The target was a toxin from Polaribacter, possibly a single domain of it.

Target sequence: MADYKLSIKAEFDLTVMYEFGISKFGLSQAQNYFISMHETFKVLSKNNDLGRDASEYINELKRFTYKSHTIFYLIRTEGILIIRVLSQRMDYEFNLTLD

Starting nanobody binder, numbered sequentially along the chain: QVQLQESGGGLVQAGGSLRLSCAASGSTSGIRIMGWYRQAPGKLRELVAAINSRGGTRYADSVKGRFTISRDNAKNTVYLQMNSLKAEDTAVYYCNAASWRGPSISTYWGQGTQVTVSS

The two are predicted to dock like this:
Amino acid sequence: MADYKLSIKAEFDLTVMYEFGISKFGLSQAQNYFISMHETFKVLSKNNDLGRDASEYINELKRFTYKSHTIFYLIRTEGILIIRVLSQRMDYEFNLTLD
Amino acid sequence: QVQLQESGGGLVQAGGSLRLSCAASGSTSGIRIMGWYRQAPGKLRELVAAINSRGGTRYADSVKGRFTISRDNAKNTVYLQMNSLKAEDTAVYYCNAASWRGPSISTYWGQGTQVTVSS
């Protein structure tokens, strides 16, 4: 069954996203957004072609925009690997090329 | 439920060092990330450093090279070694833990510990 996994950096991205959401919109909205982000990951794991090419940043990288965030992922044998979840206001090249 | 207890804050001269500790107790098995945020008067709370269960770390740009986060998995405790402290590091430091299983997330905060860096 196709599924998704989170990179180390993506786990941090989701936690920062969640806490920022609480501070700006409150707990309920932050929880709903966290849930919907994971549902979006599931959709992408089953429909890998929904993302657009982002190989200008990392070879074979895909991107998919969900509301105020862009999901960056790689296709794997058993689904997808979520590389980053970045706010649309972020510098993608800088954040995707950090070691 | 998870409870977080910070310790190690205080007053220190610029250029000095402090080590913060945060011990987690309660239902700790689901914790994926622990770390430190800080809040100075009139500013938003900001991430300082975090460490995940796989040993990956993340630091704010303003503290890279000066602060080191580490963990003791046996004690469910994270430490923040703060070196070369500056006046701008003055803030209340809050321990944070994030626990989730799939789409269900809970986060927990300590009460905060004051760090004051005098010139």

All structures were modeled, and every effect on binding is a prediction rather than a measurement.

## Variant 1

The W100Q/P103T variant was predicted to engage the target less strongly than its parent, the starting design. In the binder's CDR3, Trp100 had rested against target Glu11 and Phe34, and Pro103 against target Ile35 and His38. The variant could not be placed reliably, perhaps because the polar replacements gave up hydrophobic surface and loop rigidity.

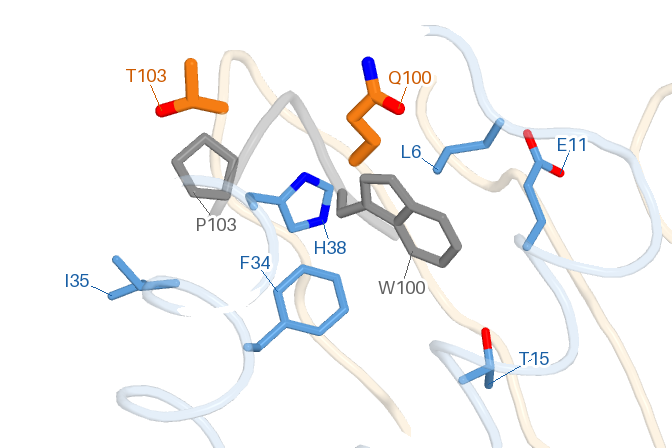
W100Q and P103T overlaid on the parent's pose near target Glu11, Phe34, Ile35 and His38, with old side chains gray, new ones orange and target residues blue. Only one of the repeated predictions is pictured each time, with dashes for its possible hydrogen bonds; some don't hold up in repeat predictions, and the text doesn't count them.

## Variant 2

With R54V, G56L and R58V in CDR2, the predicted hold was about as firm as the parent's. Salt bridges from Arg54 to target Glu11 and from Arg58 to target Asp13 disappeared, as did hydrogen bonds from Arg54 and Asn52. Leu56 met target Ile8, Val58 stayed against target Phe12, and the framework gained contacts with target Val16, Phe20 and Phe94. Added packing may have offset the polar losses. The parent was kept.

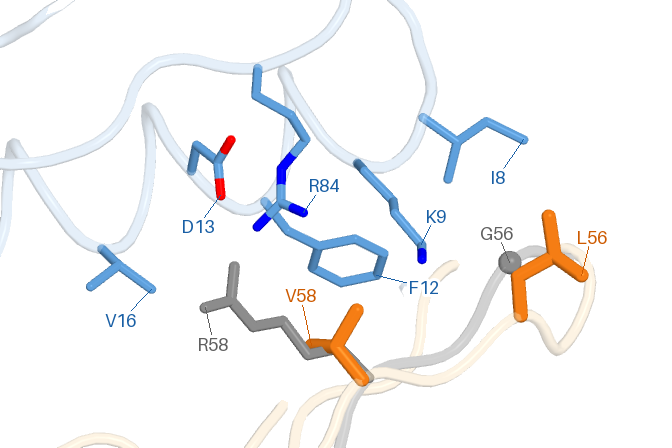
R58V and G56L near target Ile8, Phe12, Asp13 and Arg84.

## Variant 3

N96V with G102K in CDR3 looked like a step backward in predicted binding. Binder Asn96 had hydrogen-bonded to target Glu19, while Gly102 grazed target Phe34 and His38. No dependable pose emerged. Valine could not supply that bond, and lysine may have crowded the loop.

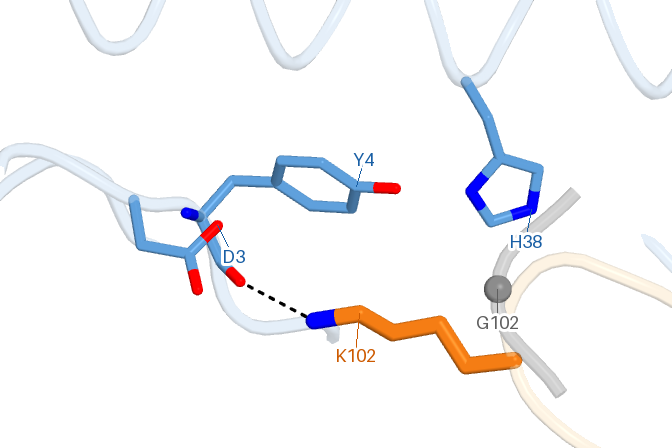
G102K near target Asp3, Tyr4 and His38.

## Variant 4

R32S, N52K and T107V together made the binder's predicted binding worse and left its placement uncertain. Arg32 in CDR1 had formed a salt bridge with target Glu11, Asn52 a hydrogen bond with the same residue, and Thr107 in CDR3 a hydrogen bond with target Glu19. Altering partners of both glutamates at once may have been too costly.

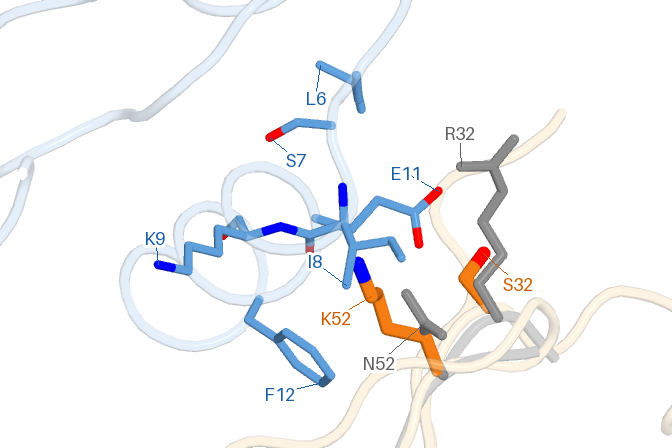
N52K and R32S overlaid on the parent's pose near target Glu11 and Phe12.

## Variant 5

Swapping in W100K and P103I gave a weaker predicted binder with no settled pose. Lysine offered a charge complementary to target Glu11, and isoleucine a hydrophobic partner for target Ile35, but together they apparently could not stand in for the tryptophan and proline rings.

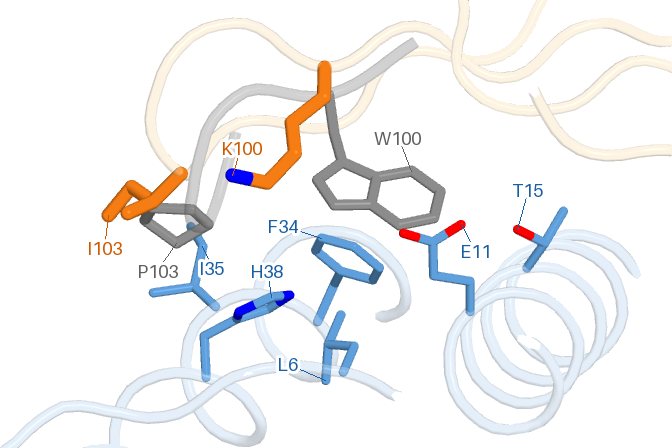
W100K and P103I overlaid on the parent's pose near target Glu11, Phe34 and Ile35.

## Variant 6

The R54Y/R58N variant was predicted to engage the target about as strongly as the parent, which was retained. Binder Tyr54 made no lasting contact, while Asn58 still lay against target Phe12. Both arginines' salt bridges again seemed dispensable, possibly because removing Arg58 also relieved repulsion from target Arg84.

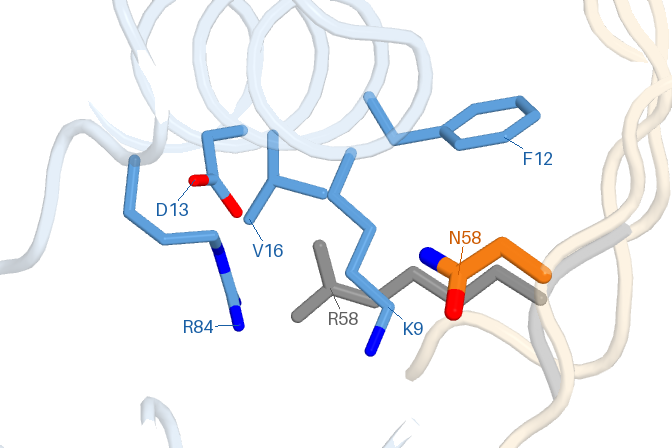
R58N near target Phe12, Asp13 and Arg84.

## Variant 7

With A50V and I105Y, the predicted hold was looser than the parent's. Ala50 in CDR2 had sat against target Phe12, and Ile105 in CDR3 against target Tyr18 and Phe34. The variant's position was unresolved, and either larger side chain may have overfilled its space beside these aromatic rings.

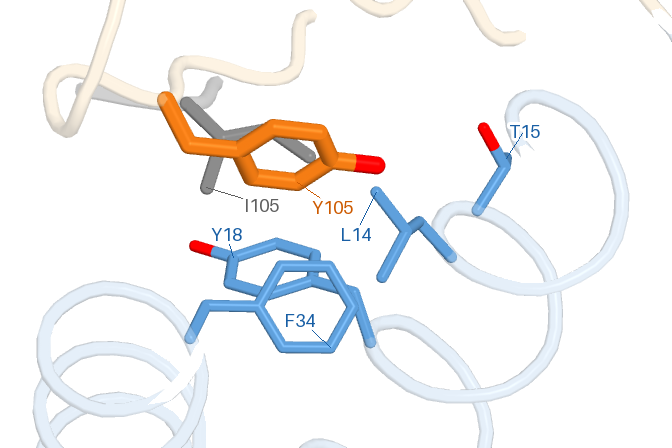
I105Y near target Tyr18 and Phe34.

## Variant 8

I51F with S104L looked like a large improvement in predicted binding and became the parent. Position 51 in CDR2 only brushed target Phe12 before and after, and position 104 in CDR3 had no persistent contact. Binder Asn52 newly reached target Ile8, but the contacts did not explain so large a gain.

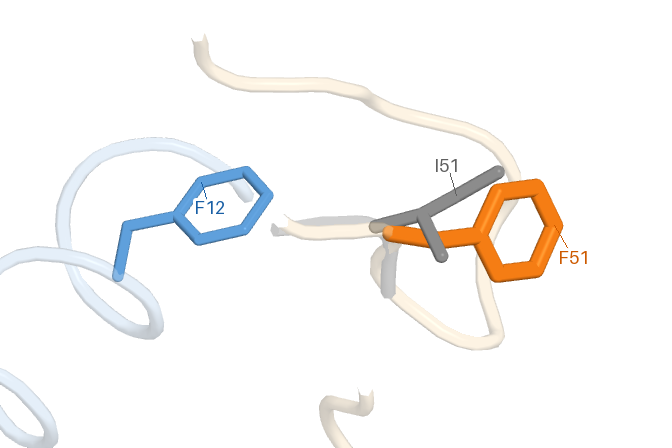
I51F near target Phe12.

## Variant 9

W100R and I105P made predicted binding far worse, and the variant could not be positioned with confidence. Both replaced binder residues had leaned on target Phe34, so changing them together may have left that ring poorly covered.

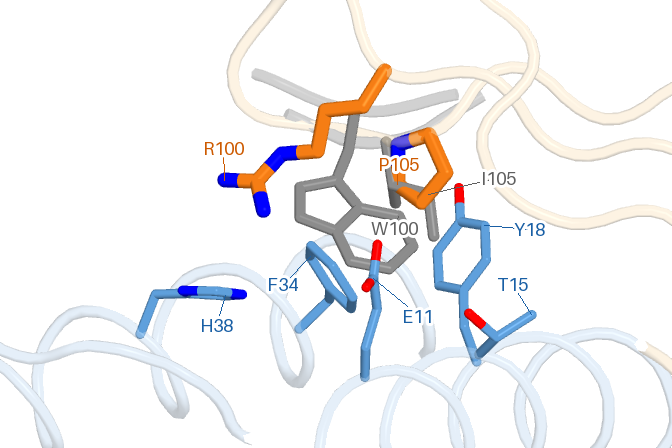
W100R and I105P near target Glu11, Tyr18 and Phe34.

## Variant 10

Introducing I33V, R101P and I105P gave a far weaker predicted binder. Val33 in CDR1 kept target Phe12 but lost target Glu11, and Pro101, like the arginine before it, made no stable contact. Pro105 retained target Tyr18 and Phe34 and added a backbone hydrogen bond to Tyr18. However, binder Asn52 left target Ile8 and Pro103 left target Ile35 and His38, suggesting that the added prolines had reshaped CDR3.

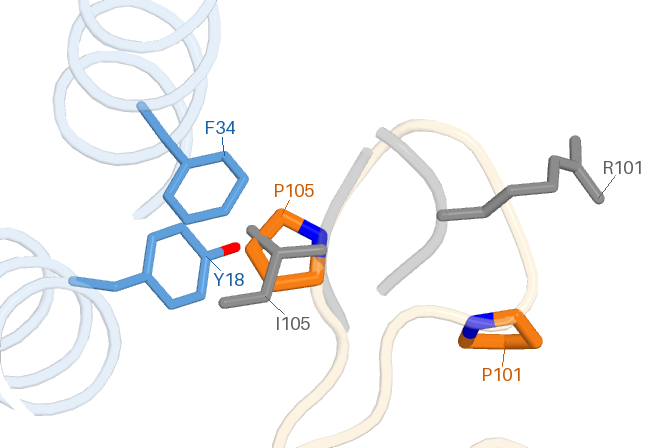
I105P and R101P near target Tyr18 and Phe34.

## Variant 11

The I33V/I105P variant was predicted to engage the target less strongly than the parent. Binder Val33 traded target Glu11 for Thr15, while Pro105 still met target Tyr18 and Phe34, perhaps less snugly than isoleucine. The milder loss than in variant 10 implied that R101P had been harmful in that combination.

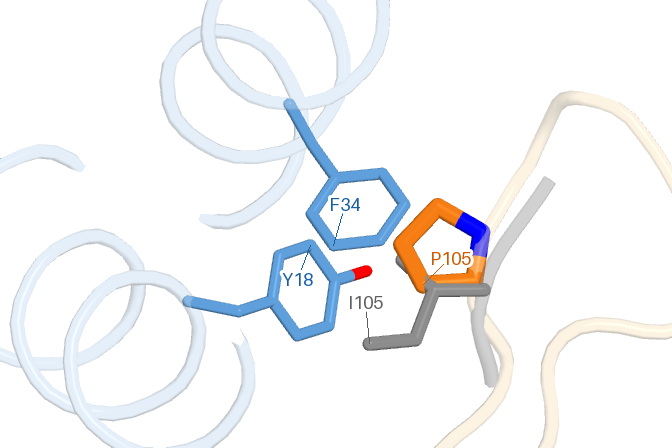
I105P against target Tyr18 and Phe34.

## Variant 12

With I33S and N96F, the predicted hold was neither firmer nor looser, and the parent stood. Binder Ser33 only skimmed target Phe12 and Thr15, and Phe96 exchanged the hydrogen bond to target Glu19 for packing against Thr15. Binder Trp100 additionally reached target Leu6 and Leu14, so new nonpolar contact may have balanced the losses.

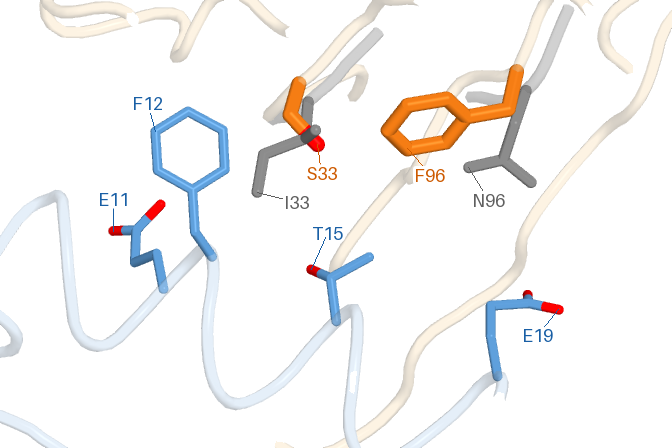
I33S and N96F near target Glu11, Phe12, Thr15 and Glu19.

## Variant 13

The S29F/W100R/R101P variant looked like a large step backward in predicted binding and yielded no trustworthy pose. Of the replaced binder residues, only Trp100 had steadily touched the target, at Glu11 and Phe34. Its loss, a stiffer CDR3 or the added bulk in CDR1 could each have contributed.

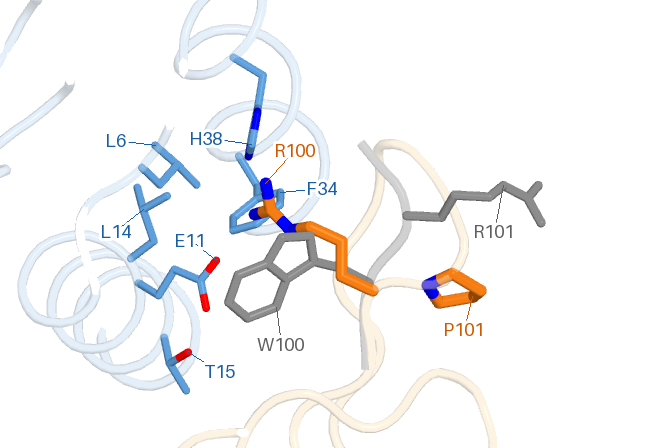
W100R and R101P overlaid on the parent's pose near target Glu11, Leu14 and Phe34.

## Variant 14

R54L with P103Q made predicted binding far worse. Binder Leu54 kept target Ile8 but lost the Glu11 salt bridge and hydrogen bonds to the target's Leu6 and Ser7 backbone. Gln103 gained a hydrogen bond to target Glu39, and Ile105 a backbone bond to target Gln31, while Asn96 lost its bond to target Glu19. Because earlier variants had tolerated losing Arg54, removal of the rigid proline was the likelier cause.

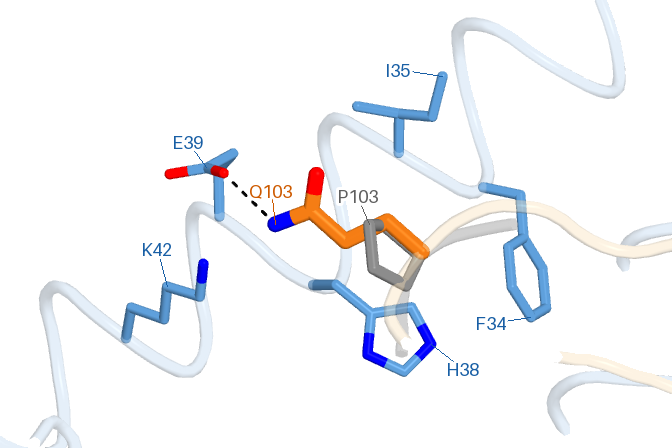
P103Q near target Ile35, His38 and Glu39.

## Variant 15

Swapping in A98P and T107I gave a far weaker predicted binder whose placement was unclear. Ala98 in CDR3 had only grazed target Thr15, whereas Thr107 had packed against target Tyr18 and hydrogen-bonded to Glu19. Isoleucine lacked the required hydroxyl, and proline may have distorted the base of the loop.

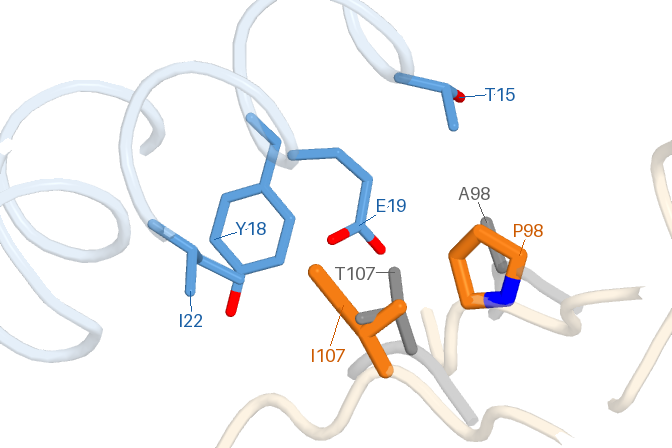
T107I and A98P overlaid on the parent's pose near target Thr15, Tyr18 and Glu19.

## Variant 16

The F51I/W100R/R101P variant was predicted to engage the target more strongly than the parent and succeeded it. Restored Ile51 remained marginal to the interface, and Arg100 made no consistent contact. Binder Pro101 instead settled against target Glu11 and Leu14, with a backbone hydrogen bond to His38. Framework Leu47 and Asp61 reached target Val16 and Phe94, although Asn52 and Arg54 lost hydrogen bonds.

Proline seemed to have taken over tryptophan's packing role. Variant 13 had the same CDR3 but phenylalanine at positions 29 and 51, so the effect apparently depended on the other loops.

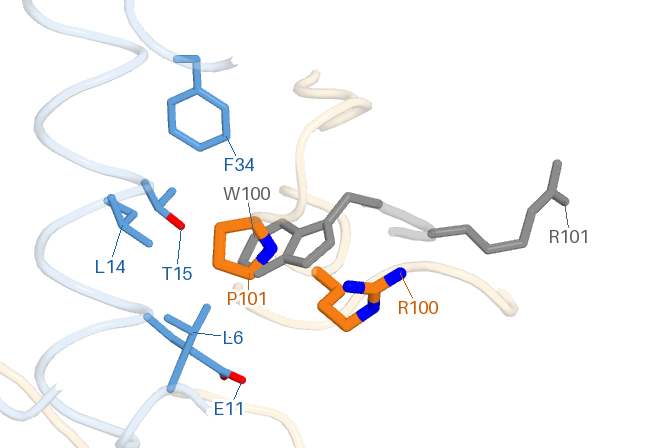
R101P and W100R near target Glu11, Leu14 and Phe34, with the previous binder overlaid on the new pose.

## Variant 17

With R32K and P101G, the predicted hold was far looser, and no convincing pose was found. Lysine preserved the charge that binder Arg32 had offered target Glu11, though not its geometry. Glycine removed the ring that had met target Glu11 and Leu14 and probably loosened CDR3. The two effects could not be separated.

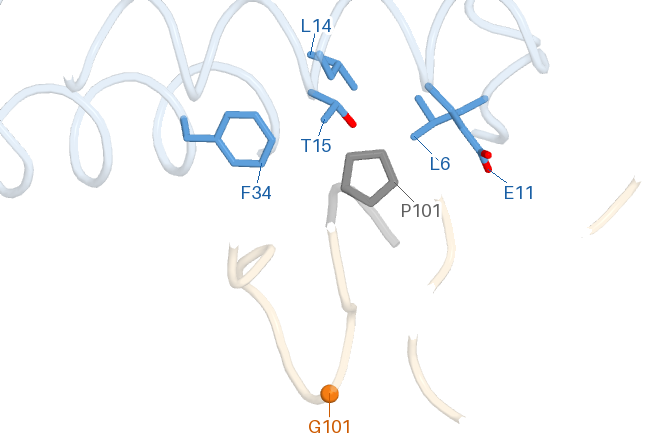
P101G overlaid on the parent's pose near target Glu11, Leu14 and Phe34.

## Variant 18

N52T with T107I looked like a wash in predicted binding and was not carried forward. Binder Thr52 kept target Phe12, and Ile107 still covered target Tyr18 and Glu19 without the hydrogen bond. Binder Arg54 engaged target Leu6 and Glu11, possibly compensating. This tolerance pointed toward A98P as the problem in variant 15, although the parents differed.

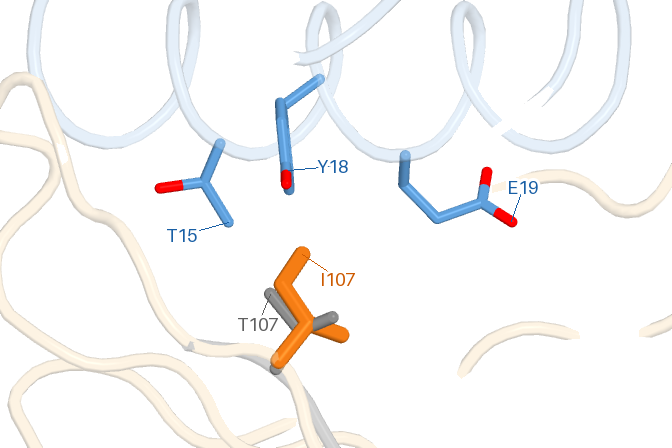
T107I near target Thr15, Tyr18 and Glu19.

## Variant 19

N52S and G56D in CDR2 made predicted binding better, and the variant was adopted. Position 52 shifted its contact from target Phe12 to Ile8, while Asp56 lay against both, where glycine had only brushed Phe12. Binder Pro101 also reached target Phe34. Fuller coverage of these hydrophobic residues was a plausible explanation, as Asp56 formed no salt bridge.

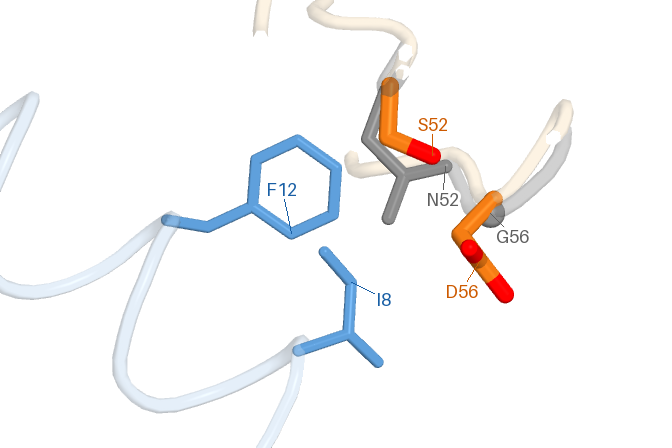
N52S and G56D against target Ile8 and Phe12.

## Final design and target preferences

Variant 19 was the best overall. It carried N52S, G56D, W100R, R101P and S104L, had a confidently modeled interface, and was predicted to bind far better than the starting design.

Final sequence: QVQLQESGGGLVQAGGSLRLSCAASGSTSGIRIMGWYRQAPGKLRELVAAISSRGDTRYADSVKGRFTISRDNAKNTVYLQMNSLKAEDTAVYYCNAASRPGPLISTYWGQGTQVTVSS

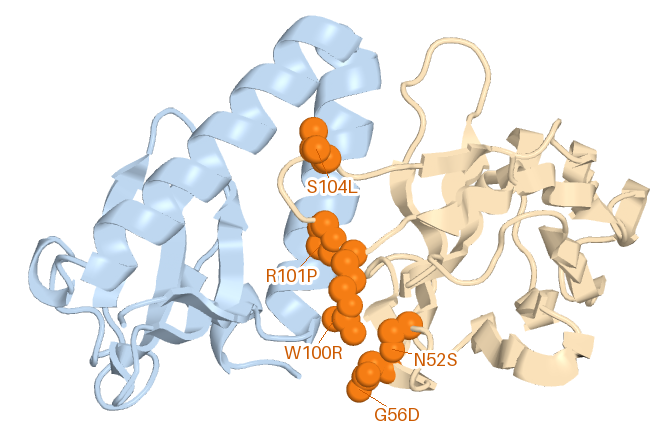
The final complex, with the target pale blue, the binder pale orange and side chains that differ from the start as orange spheres.

The predictions favored close packing along the target's helices. Target Ile8 and Phe12 were covered by binder Ile33, Arg58 and the compact Ala50, Ser52 and Asp56. Target Leu14, Tyr18, Phe34 and His38 suited the rigid or aliphatic Pro101, Pro103 and Ile105 of CDR3, while framework Leu47 and Asp61 extended the interface to target Val16 and Phe94.

The target's acidic residues took cationic or hydrogen-bonding partners: binder Arg32 and Arg100 for Glu11, Arg58 for Asp13, and Asn96 and Thr107 for Glu19. Polar bonds from binder positions 54, 58, 96 and 107 could nevertheless be traded away in some combinations.

With the caveat that replacements were always tested in groups, the predictions favored keeping binder Arg32, Pro103 and Ile105, and a ring at position 100 or 101 to pack near target Glu11 and Phe34. They argued against added bulk at positions 50 and 102 and against proline at 98 or 105.